# A Minibinder for a Mesorhizobium Tail Protein: Questions and Answers

The target is a tail protein from a Mesorhizobium species, or possibly one domain of it.

Target sequence: MRTAVVTIEGISPYQQGRYHKTPKLEKEAADDYEKRTWQEKCHAHKDGTVFIPPMAFKKALDTAASMISLKVPGKAGGKATYTKYFIAGVMVADGLNLPVTKNKVEGLWVLGNSQGRRGGSGSRVEKCFPTIYEWGGNVTYYILDDTITPEIFELHVKESGNFVGIGVFRPQNGGYHGRFVVKKVKWE

Starting binder, the first working design: QTQKLSPEEKLKVLRVILRQLRSIINDGESDDDDDDDDDDDDGDGDKEEVLRLLKLQLIRYVLRV

Predicted complex (target, then binder):
């Protein structure tokens, strides 16, 4: 097993959209519900520390592998790609703690896309997403499959931040947010 | 090079493999990440091979003495 400690730096804001089942109050309007509950969209520890889930980085890496679709030399007559070897063979150890608490996180209010259309009432789909503007740190990856060399891993982790991203408004979802660069890879 | 893992390291590897298995069985649905991450392009053949590879990782790192 190889271990890579990857230092990342966010280059655009990051938004969280954690699913929650907070019930509406009796006769509560949708706008009032959103204003009351939007902070529940944070991924946060019991002490309120906001974190990026490990699966966010894991899925970004696997999506990058699928998008790059690089062939593995000498496997399956040159038809096999690295994708399955990333999915089954590279794991993220832990999430990334951020220096912000759930009760202090900034909210970004998104007006419905129908506001861009003239002549209709705007969508009343006002949503608020927890947004972190400065984010980064160390993410530890376990490389369990020897098919994934350090060179192949570093290529894919870099592209996972550049073309896939993390969070609600990432490039994978047609947005410009949640992008990161790799500052350093330390092989242990 | 395959290293002998400590009992603590084996538990960490087991945890991350099980997390990945849960994600695959739930067809990419995750309560830990609510960012509309619907990956529905996975082929059934790819799932079987991924599951086989995950079994090999368990044997190699967790179940070997």
């Amino acid at each position: 097993m190889r271990t890579a400690v990857v230092t990342i730096e966010g280059i655009s804001p990051y938004q969280q959209g954690r699913y929650h089942k907070t019930p509406k109050l009796e006769k509560e309007a949708a706008d009032d519900y959103e204003k009351r509950t939007w902070q529940e969209k944070c991924h946060a520890h019991k002490d309120g520390t906001v974190f990026i889930p490990p699966m966010a980085f894991k899925k970004a890496l696997d999506t990058a592998a699928s998008m790059i679709s690089l062939k593995v030399p000498g496997k399956a007559g040159g038809k096999a790609t690295y994708t399955k070897y990333f999915i089954a063979g590279v794991m993220v150890a832990d999430g990334l703690n951020l220096p912000v608490t759930k009760n202090k996180v900034e909210g970004l209010w998104v007006l419905g896309n129908s506001q861009g259309r003239r002549g209709g009432s705007g969508s009343r789909v006002e949503k608020c997403f927890p947004t972190i503007y400065e984010w980064g740190g160390n993410v530890t990856y376990y490389i369990l499959d020897d098919t994934i060399t350090p060179e192949i891993f570093e290529l894919h982790v870099k592209e996972s931040g550049n073309f896939v991203g993390i969070g609600v408004f990432r490039p994978q979802n047609g947005g410009y947010h949640g992008r990161f660069v790799v500052k350093k890879v330390k092989w242990e | 090079q395959t290293q002998k893992l400590s009992p603590e390291e084996k538990l960490k590897v087991l945890r991350v493999i099980l997390r990945q298995l849960r994600s695959i069985i739930n067809d990419g649905e995750s309560d830990d990440d609510d960012d509309d991450d619907d990956d529905d392009d996975d082929g059934d053949g790819d799932k079987e091979e991924v599951l086989r590879l995950l079994k090999l990782q368990l044997i190699r790192y967790v179940l070997r003495v």

The structures and outcomes here are all computed, not measured, so any stated effect on binding is a prediction that may prove wrong.

## Helix 1 and the start of the loop

Problem: Gain, loss or no change from Val13→Leu with Asp33→Val?

Solution: A predicted loss, so the working design stays as it is. Binder Val13, on helix 1, rests against target Met1 and Leu144; Leu13 keeps both and adds Tyr142. Loop residue 33 has only marginal contact before and after. Elsewhere, binder Tyr61 loses its hydrogen bond to the backbone of target Met1, which may outweigh the extra packing.

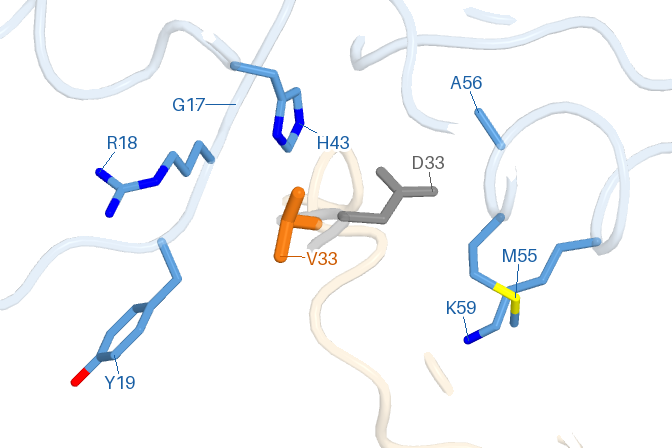
Asp33→Val in close-up, with the old side chain gray, the new one orange and target residues including Gly17, Tyr19 and His43 blue. These views use one predicted model apiece and draw its polar contacts as dashes; only those that persist from model to model count as bonds in the text.

Problem: We would like to know whether the Gln20→Val, Val50→Tyr variant should be considered a downgrade from the working design.

Solution: Yes, a large predicted downgrade; neither change is kept. Helix 1 residue Gln20 packs on target Lys58 and Met91 and hydrogen-bonds to the backbone of Ile87. Val20 touches Ala93 instead, and its side chain cannot hydrogen-bond. On helix 2, residue 50 trades target Lys84 and Ile87 for Met55 and Lys58. The whole pose differs, so the two effects cannot be separated.

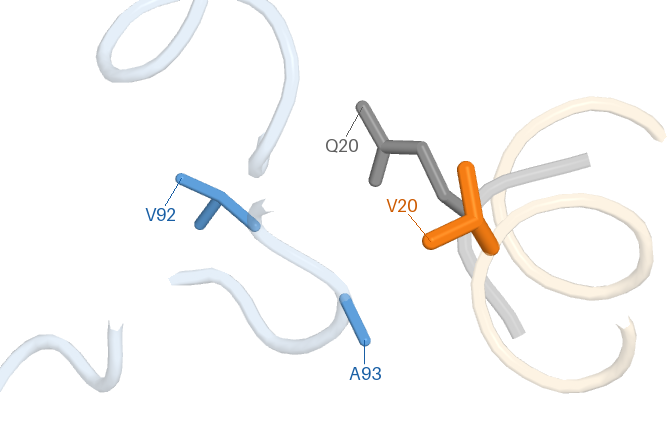
Gln20→Val near target Val92 and Ala93, with the old binder laid onto the new pose.

Problem: Is Ile17→Leu plus Asp32→Ile likely to strengthen binding?

Solution: No, the pair probably weakens it, and by a wide margin; the working design is unchanged. Leu17, on helix 1, keeps target Leu144 and adds Met91, while Ile32, in the loop, packs on Pro53, Met55, Ala56 and Lys59. Yet Val13 loses Met1 and Leu144, and Val16 loses Tyr142. New greasy contacts may have come at the expense of helix 1's existing ones.

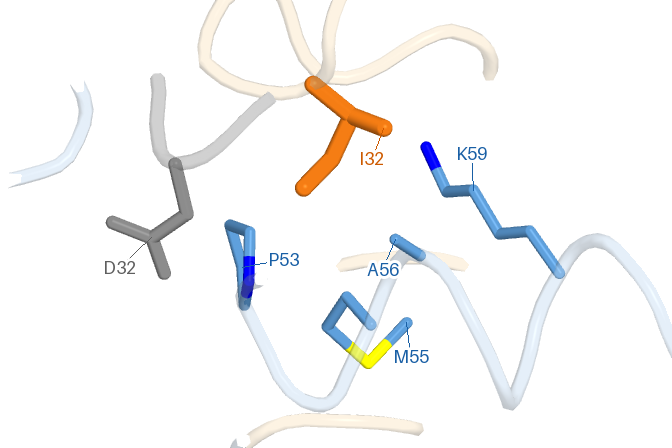
Asp32→Ile beside target Pro53, Met55, Ala56 and Lys59, with the old binder laid onto the new pose.

## The acidic loop and helix 2

Problem: Choose one label for Asp35→Glu with Arg60→Val: beneficial, detrimental, or neutral.

Solution: Detrimental, strongly so by prediction, and the working design stands. Loop residue Asp35 packs on target Val168, and Arg60, on helix 2, forms a salt bridge with target Asp146. The variant gives no dependable model of the complex, so its new contacts cannot be read. Valine has no charge to offer Asp146, a likely part of the problem, though the pair was tried together.

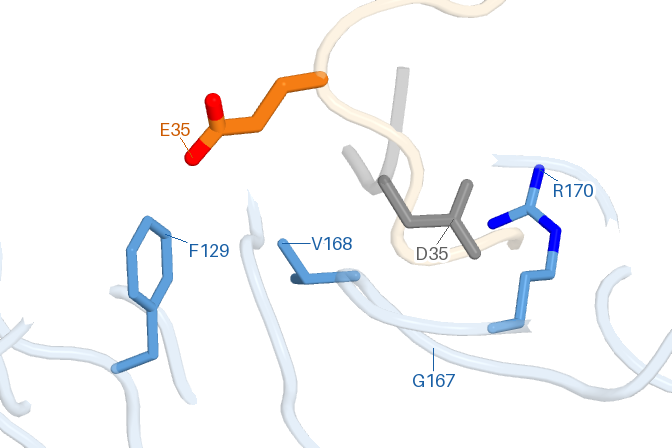
Asp35→Glu near target Phe129, Val168 and Arg170, with the variant laid onto the earlier design's pose.

Problem: Can you tell me whether Ser30→Ile, Asp34→His and Glu49→Asp together improve or worsen binding to the target?

Solution: They are predicted to worsen it, so none is adopted. In the loop, residue 30 loses its slight contact with target Lys59, and His34 makes only marginal contact with Gly17 and Val168. On helix 2, Asp49 still packs on target Lys84 and now forms a salt bridge with it. That should help, so the listed contacts do not account for the result.

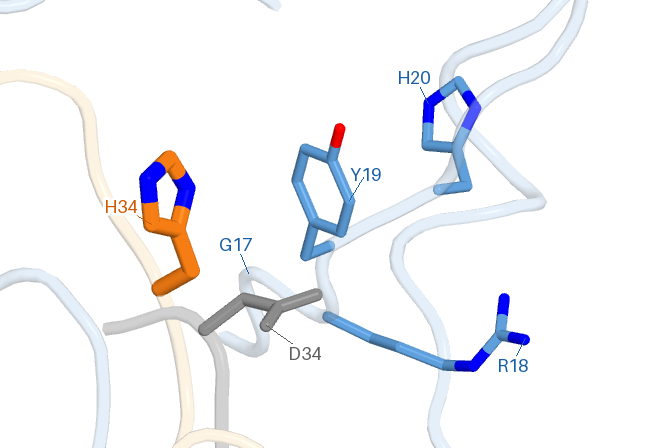
Asp34→His in close-up, with target Gly17, Arg18, Tyr19 and His20.

Problem: How would Lys12→Arg and Val50→Thr change the binder's engagement with the target?

Solution: The prediction is that they weaken engagement, and the working design carries on without them. Residue 12, on helix 1, scarcely meets target Tyr142 with either side chain. On helix 2, Val50 packs on target Lys84 and Ile87, whereas Thr50 keeps only Ile87. Threonine's greater polarity may suit this patch less well. A new salt bridge from binder Asp34 to target Arg170 does not rescue the variant.

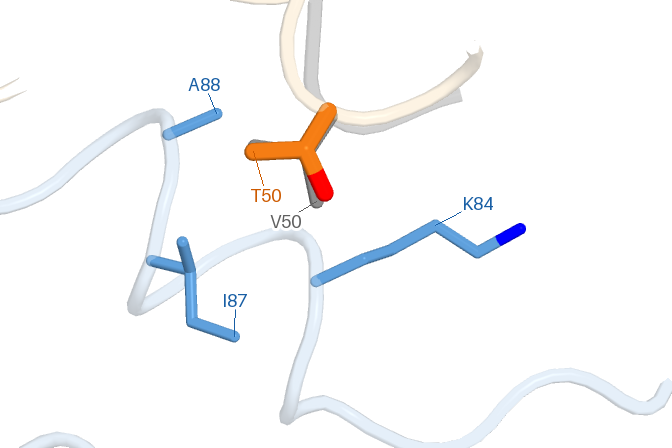
Val50→Thr in close-up, with target Lys84, Ile87 and Ala88.

Problem: Gain, loss or no change from Ile17→Met with Asp35→Ser?

Solution: Loss, and a large one by prediction; both original residues stay. Ile17 packs on target Leu144 from helix 1, and Asp35 touches Val168 from the loop. The variant's modelled placement is too uncertain to show what replaces these contacts. Serine does remove a negative charge, but nothing here tells which change matters more.

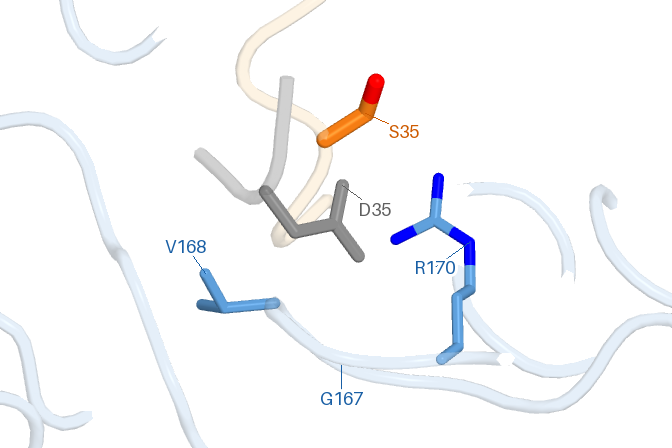
Asp35→Ser in close-up, with target Gly167, Val168 and Arg170.

Problem: Should the variant with Arg19→Pro, Arg60→Ala and Tyr61→Leu be considered a downgrade from the working design?

Solution: Yes, by a large predicted margin, and the working design is retained. Arg19, on helix 1, packs on target Pro54 and Met55 and hydrogen-bonds to the backbone of Val92. On helix 2, Arg60 pairs with Asp146, and Tyr61 hydrogen-bonds to the backbones of Met1 and Leu144. None of the new side chains can replace those polar links, a plausible reason why no trustworthy pose emerges.

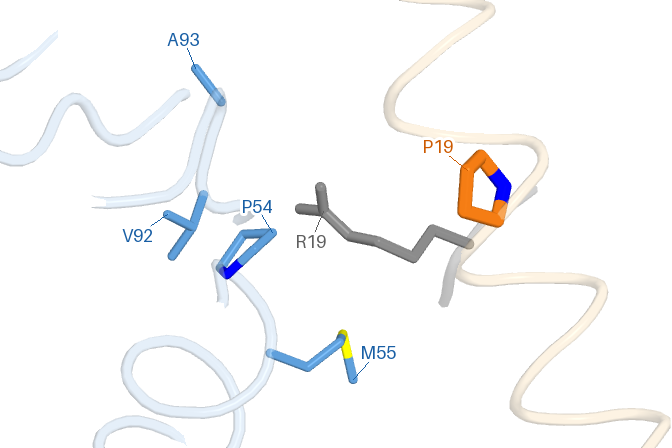
Arg19→Pro near target Pro54, Met55, Val92 and Ala93, with the variant laid onto the earlier design's pose.

## Helix 1, the loop's far end and residue 61

Problem: Is the combination Lys12→Glu, Asp36→Glu and Gly45→Val likely to strengthen binding?

Solution: Yes, likely; all three changes enter the working design. Glu12, on helix 1, now packs on target Tyr142 and hydrogen-bonds to it, despite sitting near the like-charged Asp94. Val45, in the loop, gains packing on target Ile87, where glycine had no side chain to offer. Residue 36 has no lasting contact either way. The new contacts at 12 and 45 may both contribute, but their shares are unknown.

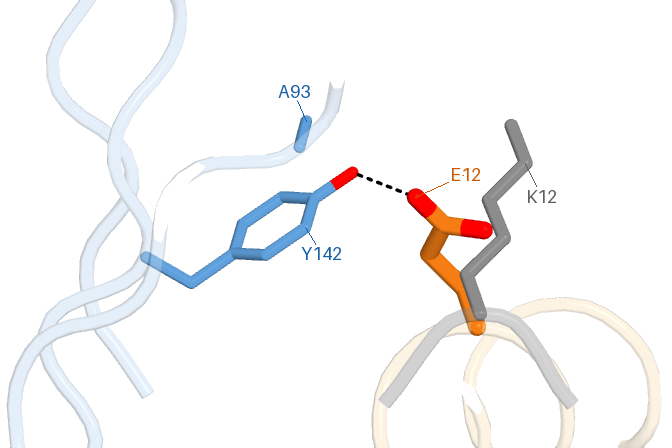
Lys12→Glu in close-up, with target Ala93 and Tyr142.

Problem: Choose one label for Asp34→Glu, Asp37→Gly and Tyr61→Arg: beneficial, detrimental, or neutral.

Solution: Detrimental, with a large predicted drop, so the working design does not move. In the loop, Asp34 packs on target Gly17, while Asp37 only grazes Gln172 and Asn173. Helix 2's Tyr61 both packs on and hydrogen-bonds to target Met1 and Leu144. The variant's pose is unreliable. Swapping an aromatic ring for a charged chain beside two greasy residues may be costly, but three changes arrived together.

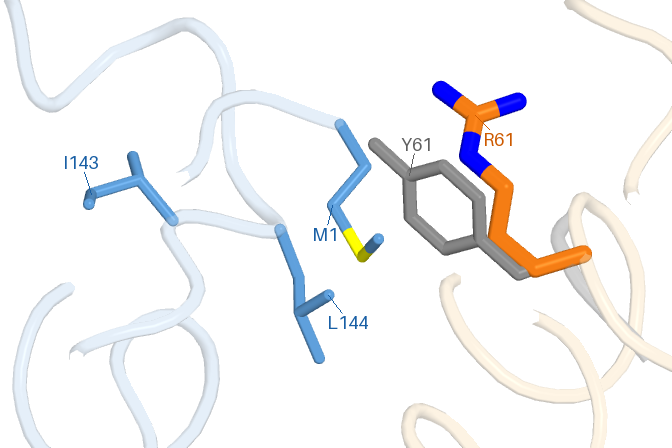
Tyr61→Arg near target Met1, Ile143 and Leu144, with the variant laid onto the earlier design's pose.

Problem: Can you tell me whether Asp34→Arg with Tyr61→Phe improves or worsens binding to the target?

Solution: It is expected to worsen it, and neither change is kept. Arg34 packs on target Tyr19 and forms a backbone-to-backbone hydrogen bond with it, and neighbouring Asp35 and Glu36 gain contacts too. Phe61, however, keeps no lasting contact with the target. Phenylalanine lacks tyrosine's hydroxyl and cannot make its hydrogen bonds, which may explain the setback.

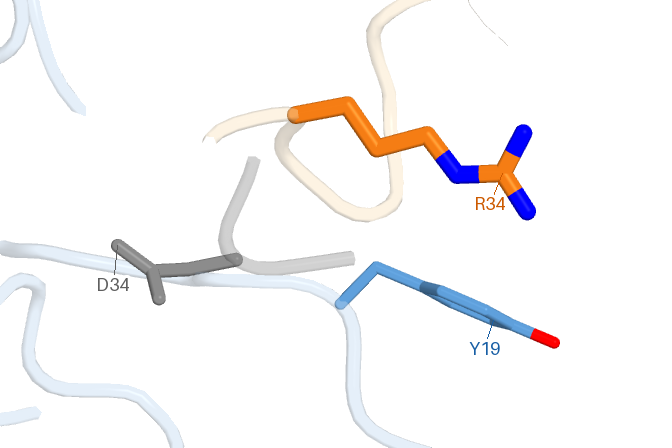
Asp34→Arg beside target Tyr19, with the old binder laid onto the new pose.

Problem: How would Leu5→Val and Arg19→Lys change the binder's engagement with the target?

Solution: They weaken it greatly, according to the prediction, and the working design is untouched. Leu5, near the binder's start, has only a light contact with target Met1. Arg19 packs on Pro54 and Met55 and hydrogen-bonds to the backbones of Val92 and Ala93. Lysine keeps the positive charge but not arginine's larger, multi-nitrogen head group, perhaps too little for this site. The uncertain pose leaves that open.

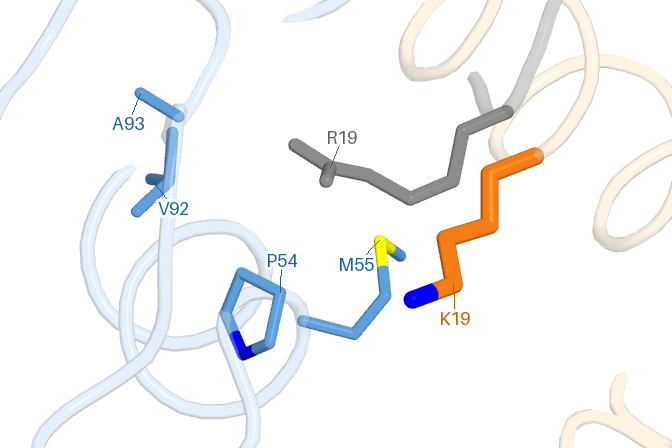
Arg19→Lys in close-up, with target Pro54, Met55, Val92 and Ala93.

Problem: Gain, loss or no change from Gln20→Phe, Leu54→Ile and Arg60→Pro?

Solution: A large predicted loss; all three original residues remain. Gln20 packs on target Lys58 and Met91 while hydrogen-bonding to Ile87's backbone. On helix 2, Leu54 packs on target Ala88, and Arg60 pairs with Asp146 and hydrogen-bonds to Leu144's backbone. Phenylalanine and proline cannot supply those side-chain polar links, a likely handicap, but the model never settles and the blame cannot be divided.

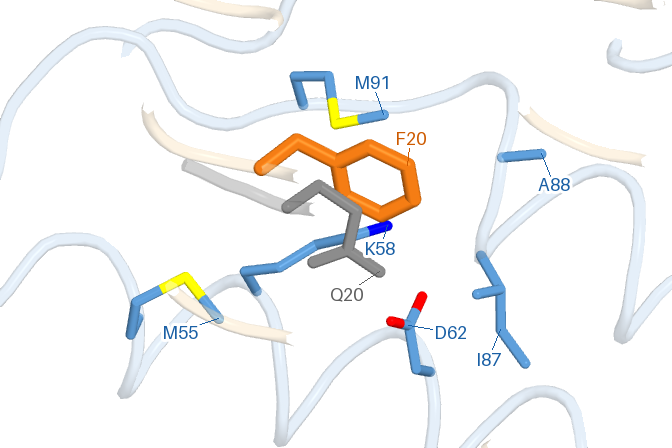
Gln20→Phe near target Met55, Lys58, Ile87 and Met91, with the variant laid onto the earlier design's pose.

## The loop and the end of helix 2

Problem: Should Asp34→Trp with Gln57→Lys be considered a downgrade from the working design?

Solution: No, essentially a lateral move by prediction, so the working design is not replaced. Trp34, in the loop, leaves target Gly17 for Gly112, Lys127, Phe129, Val168 and Phe169, a broad set of contacts for a large aromatic ring. On helix 2, Lys57 keeps Leu144 and adds a salt bridge with target Asp145. Why so many added contacts bring no net benefit is not evident from the model.

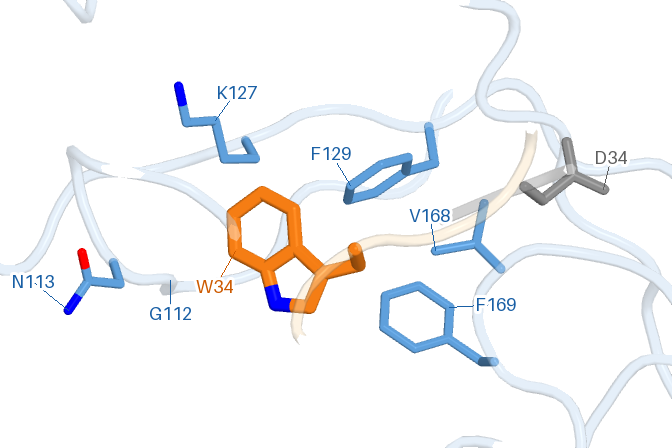
Asp34→Trp among target Gly112, Lys127, Phe129, Val168 and Phe169, with the old binder laid onto the new pose.

Problem: Is Asp34→Arg with Gly43→Phe likely to strengthen binding?

Solution: Yes, likely, and both changes join the working design. Arg34 again packs on target Tyr19 and shares a backbone-to-backbone hydrogen bond with it. Phe43, also in the loop, packs on target Asp62, Thr63, Ser66 and Ile87, where glycine had no lasting contact. A large aromatic side chain probably fills space that glycine left empty, though the pair's benefit cannot be split.

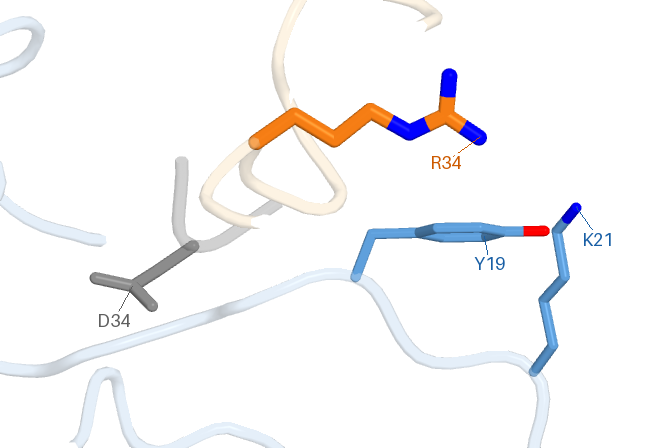
Asp34→Arg near target Tyr19 and Lys21, with the old binder laid onto the new pose.

Problem: Choose one label for Gln3→Glu, Asp35→Glu and Tyr61→Phe: beneficial, detrimental, or neutral.

Solution: Detrimental, and heavily so in the prediction; the working design is kept. Glu3 preserves the hydrogen bond to target Met1's backbone. Asp35, which packs on Gly17 and hydrogen-bonds to His43, becomes a Glu35 that only brushes Gly116. Phe61 still packs on Met1 and Leu144 but loses tyrosine's hydrogen bonds. The pose shifts and Arg34 loses its bond with Tyr19, so glutamate's extra length may disturb the loop.

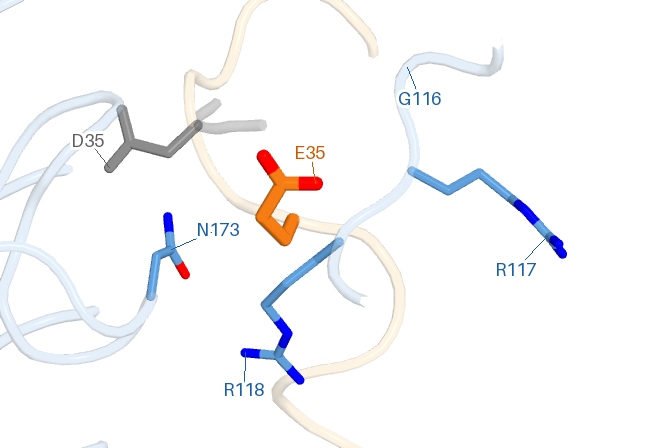
Asp35→Glu near target Gly116, Arg117, Arg118 and Asn173, with the old binder laid onto the new pose.

Problem: Can you tell me whether Gln20→Leu, Glu36→Gln and Arg60→Glu improve or worsen binding to the target?

Solution: They are predicted to worsen it, with a large drop, and none is carried forward. Leu20 cannot make glutamine's hydrogen bond to Ile87's backbone. Glu36 packs on target Tyr19 and bonds to Gly17 through its own backbone. Arg60→Glu sets a negative charge where a positive one had paired with target Asp146, so repulsion is a reasonable suspicion. With no reliable pose, it remains only that.

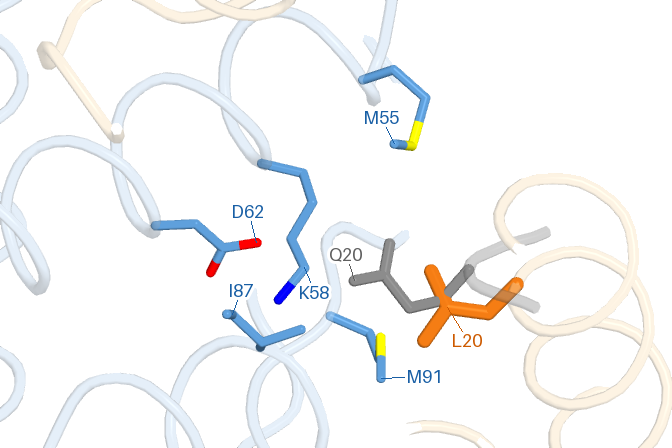
Gln20→Leu near target Met55, Lys58, Ile87 and Met91, with the variant laid onto the earlier design's pose.

Problem: How would Asp39→Glu and Gln57→Lys change the binder's engagement with the target?

Solution: They leave it essentially unchanged, by prediction, and the working design stays put. Residue 39, in the loop, has no lasting contact with either side chain. Lys57 keeps target Leu144 and gains a salt bridge with Asp145, but nearby Arg60 loses its hydrogen bond to Leu144's backbone. The gain and the loss may roughly cancel.

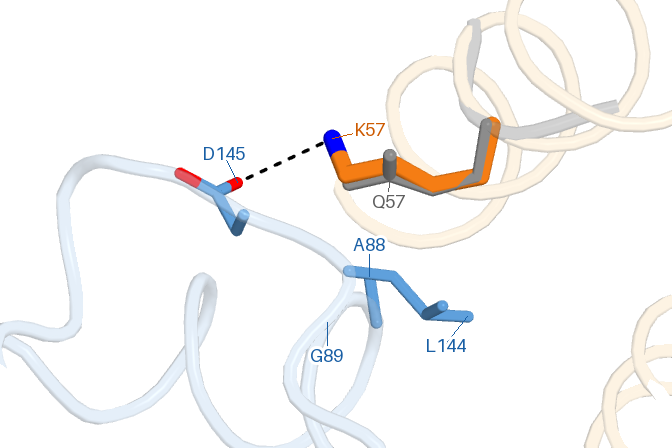
Gln57→Lys in close-up, with target Ala88, Gly89, Leu144 and Asp145.

## What this target wants from a binder

The best design overall is the starting binder with Lys12→Glu, Asp34→Arg, Asp36→Glu, Gly43→Phe and Gly45→Val, and it is predicted to bind better than the start.

Final binder: QTQKLSPEEKLEVLRVILRQLRSIINDGESDDDRDEDDDDDDFDVDKEEVLRLLKLQLIRYVLRV

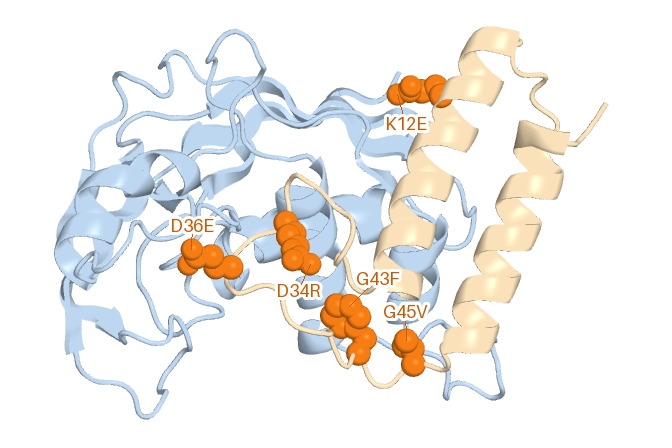
The whole final complex, with the target pale blue, the binder pale orange and the side chains that differ from the start shown as orange spheres.

The predictions favor a binder whose helices combine greasy packing with well-placed polar side chains. On helix 1, positions 13 and 17 seem to favor the original valine and isoleucine against target Leu144; the other apolar residues tried there all came in losing combinations. Gln20 and Arg19 reach target backbone as well as packing, and no replacement held up, not even lysine for Arg19. Glu12 appears to suit Tyr142.

On helix 2, position 50 favors a compact apolar side chain near Lys84 and Ile87. Arg60 should probably stay positive opposite Asp146, and Tyr61 should keep both ring and hydroxyl beside Met1 and Leu144. Position 57 tolerates glutamine or lysine.

In the loop, Asp35 is best left alone, since both serine and glutamate accompanied large losses. Arg34 may be useful beside Tyr19, though it appears in one losing pair as well as a winning one, while Phe43 and Val45 supply apolar contact where glycine gave none. What to avoid, then, is trading away polar links to target backbone for extra grease, or removing the charge that faces Asp146. Most changes were tested in company, so these lessons are leanings, not proofs.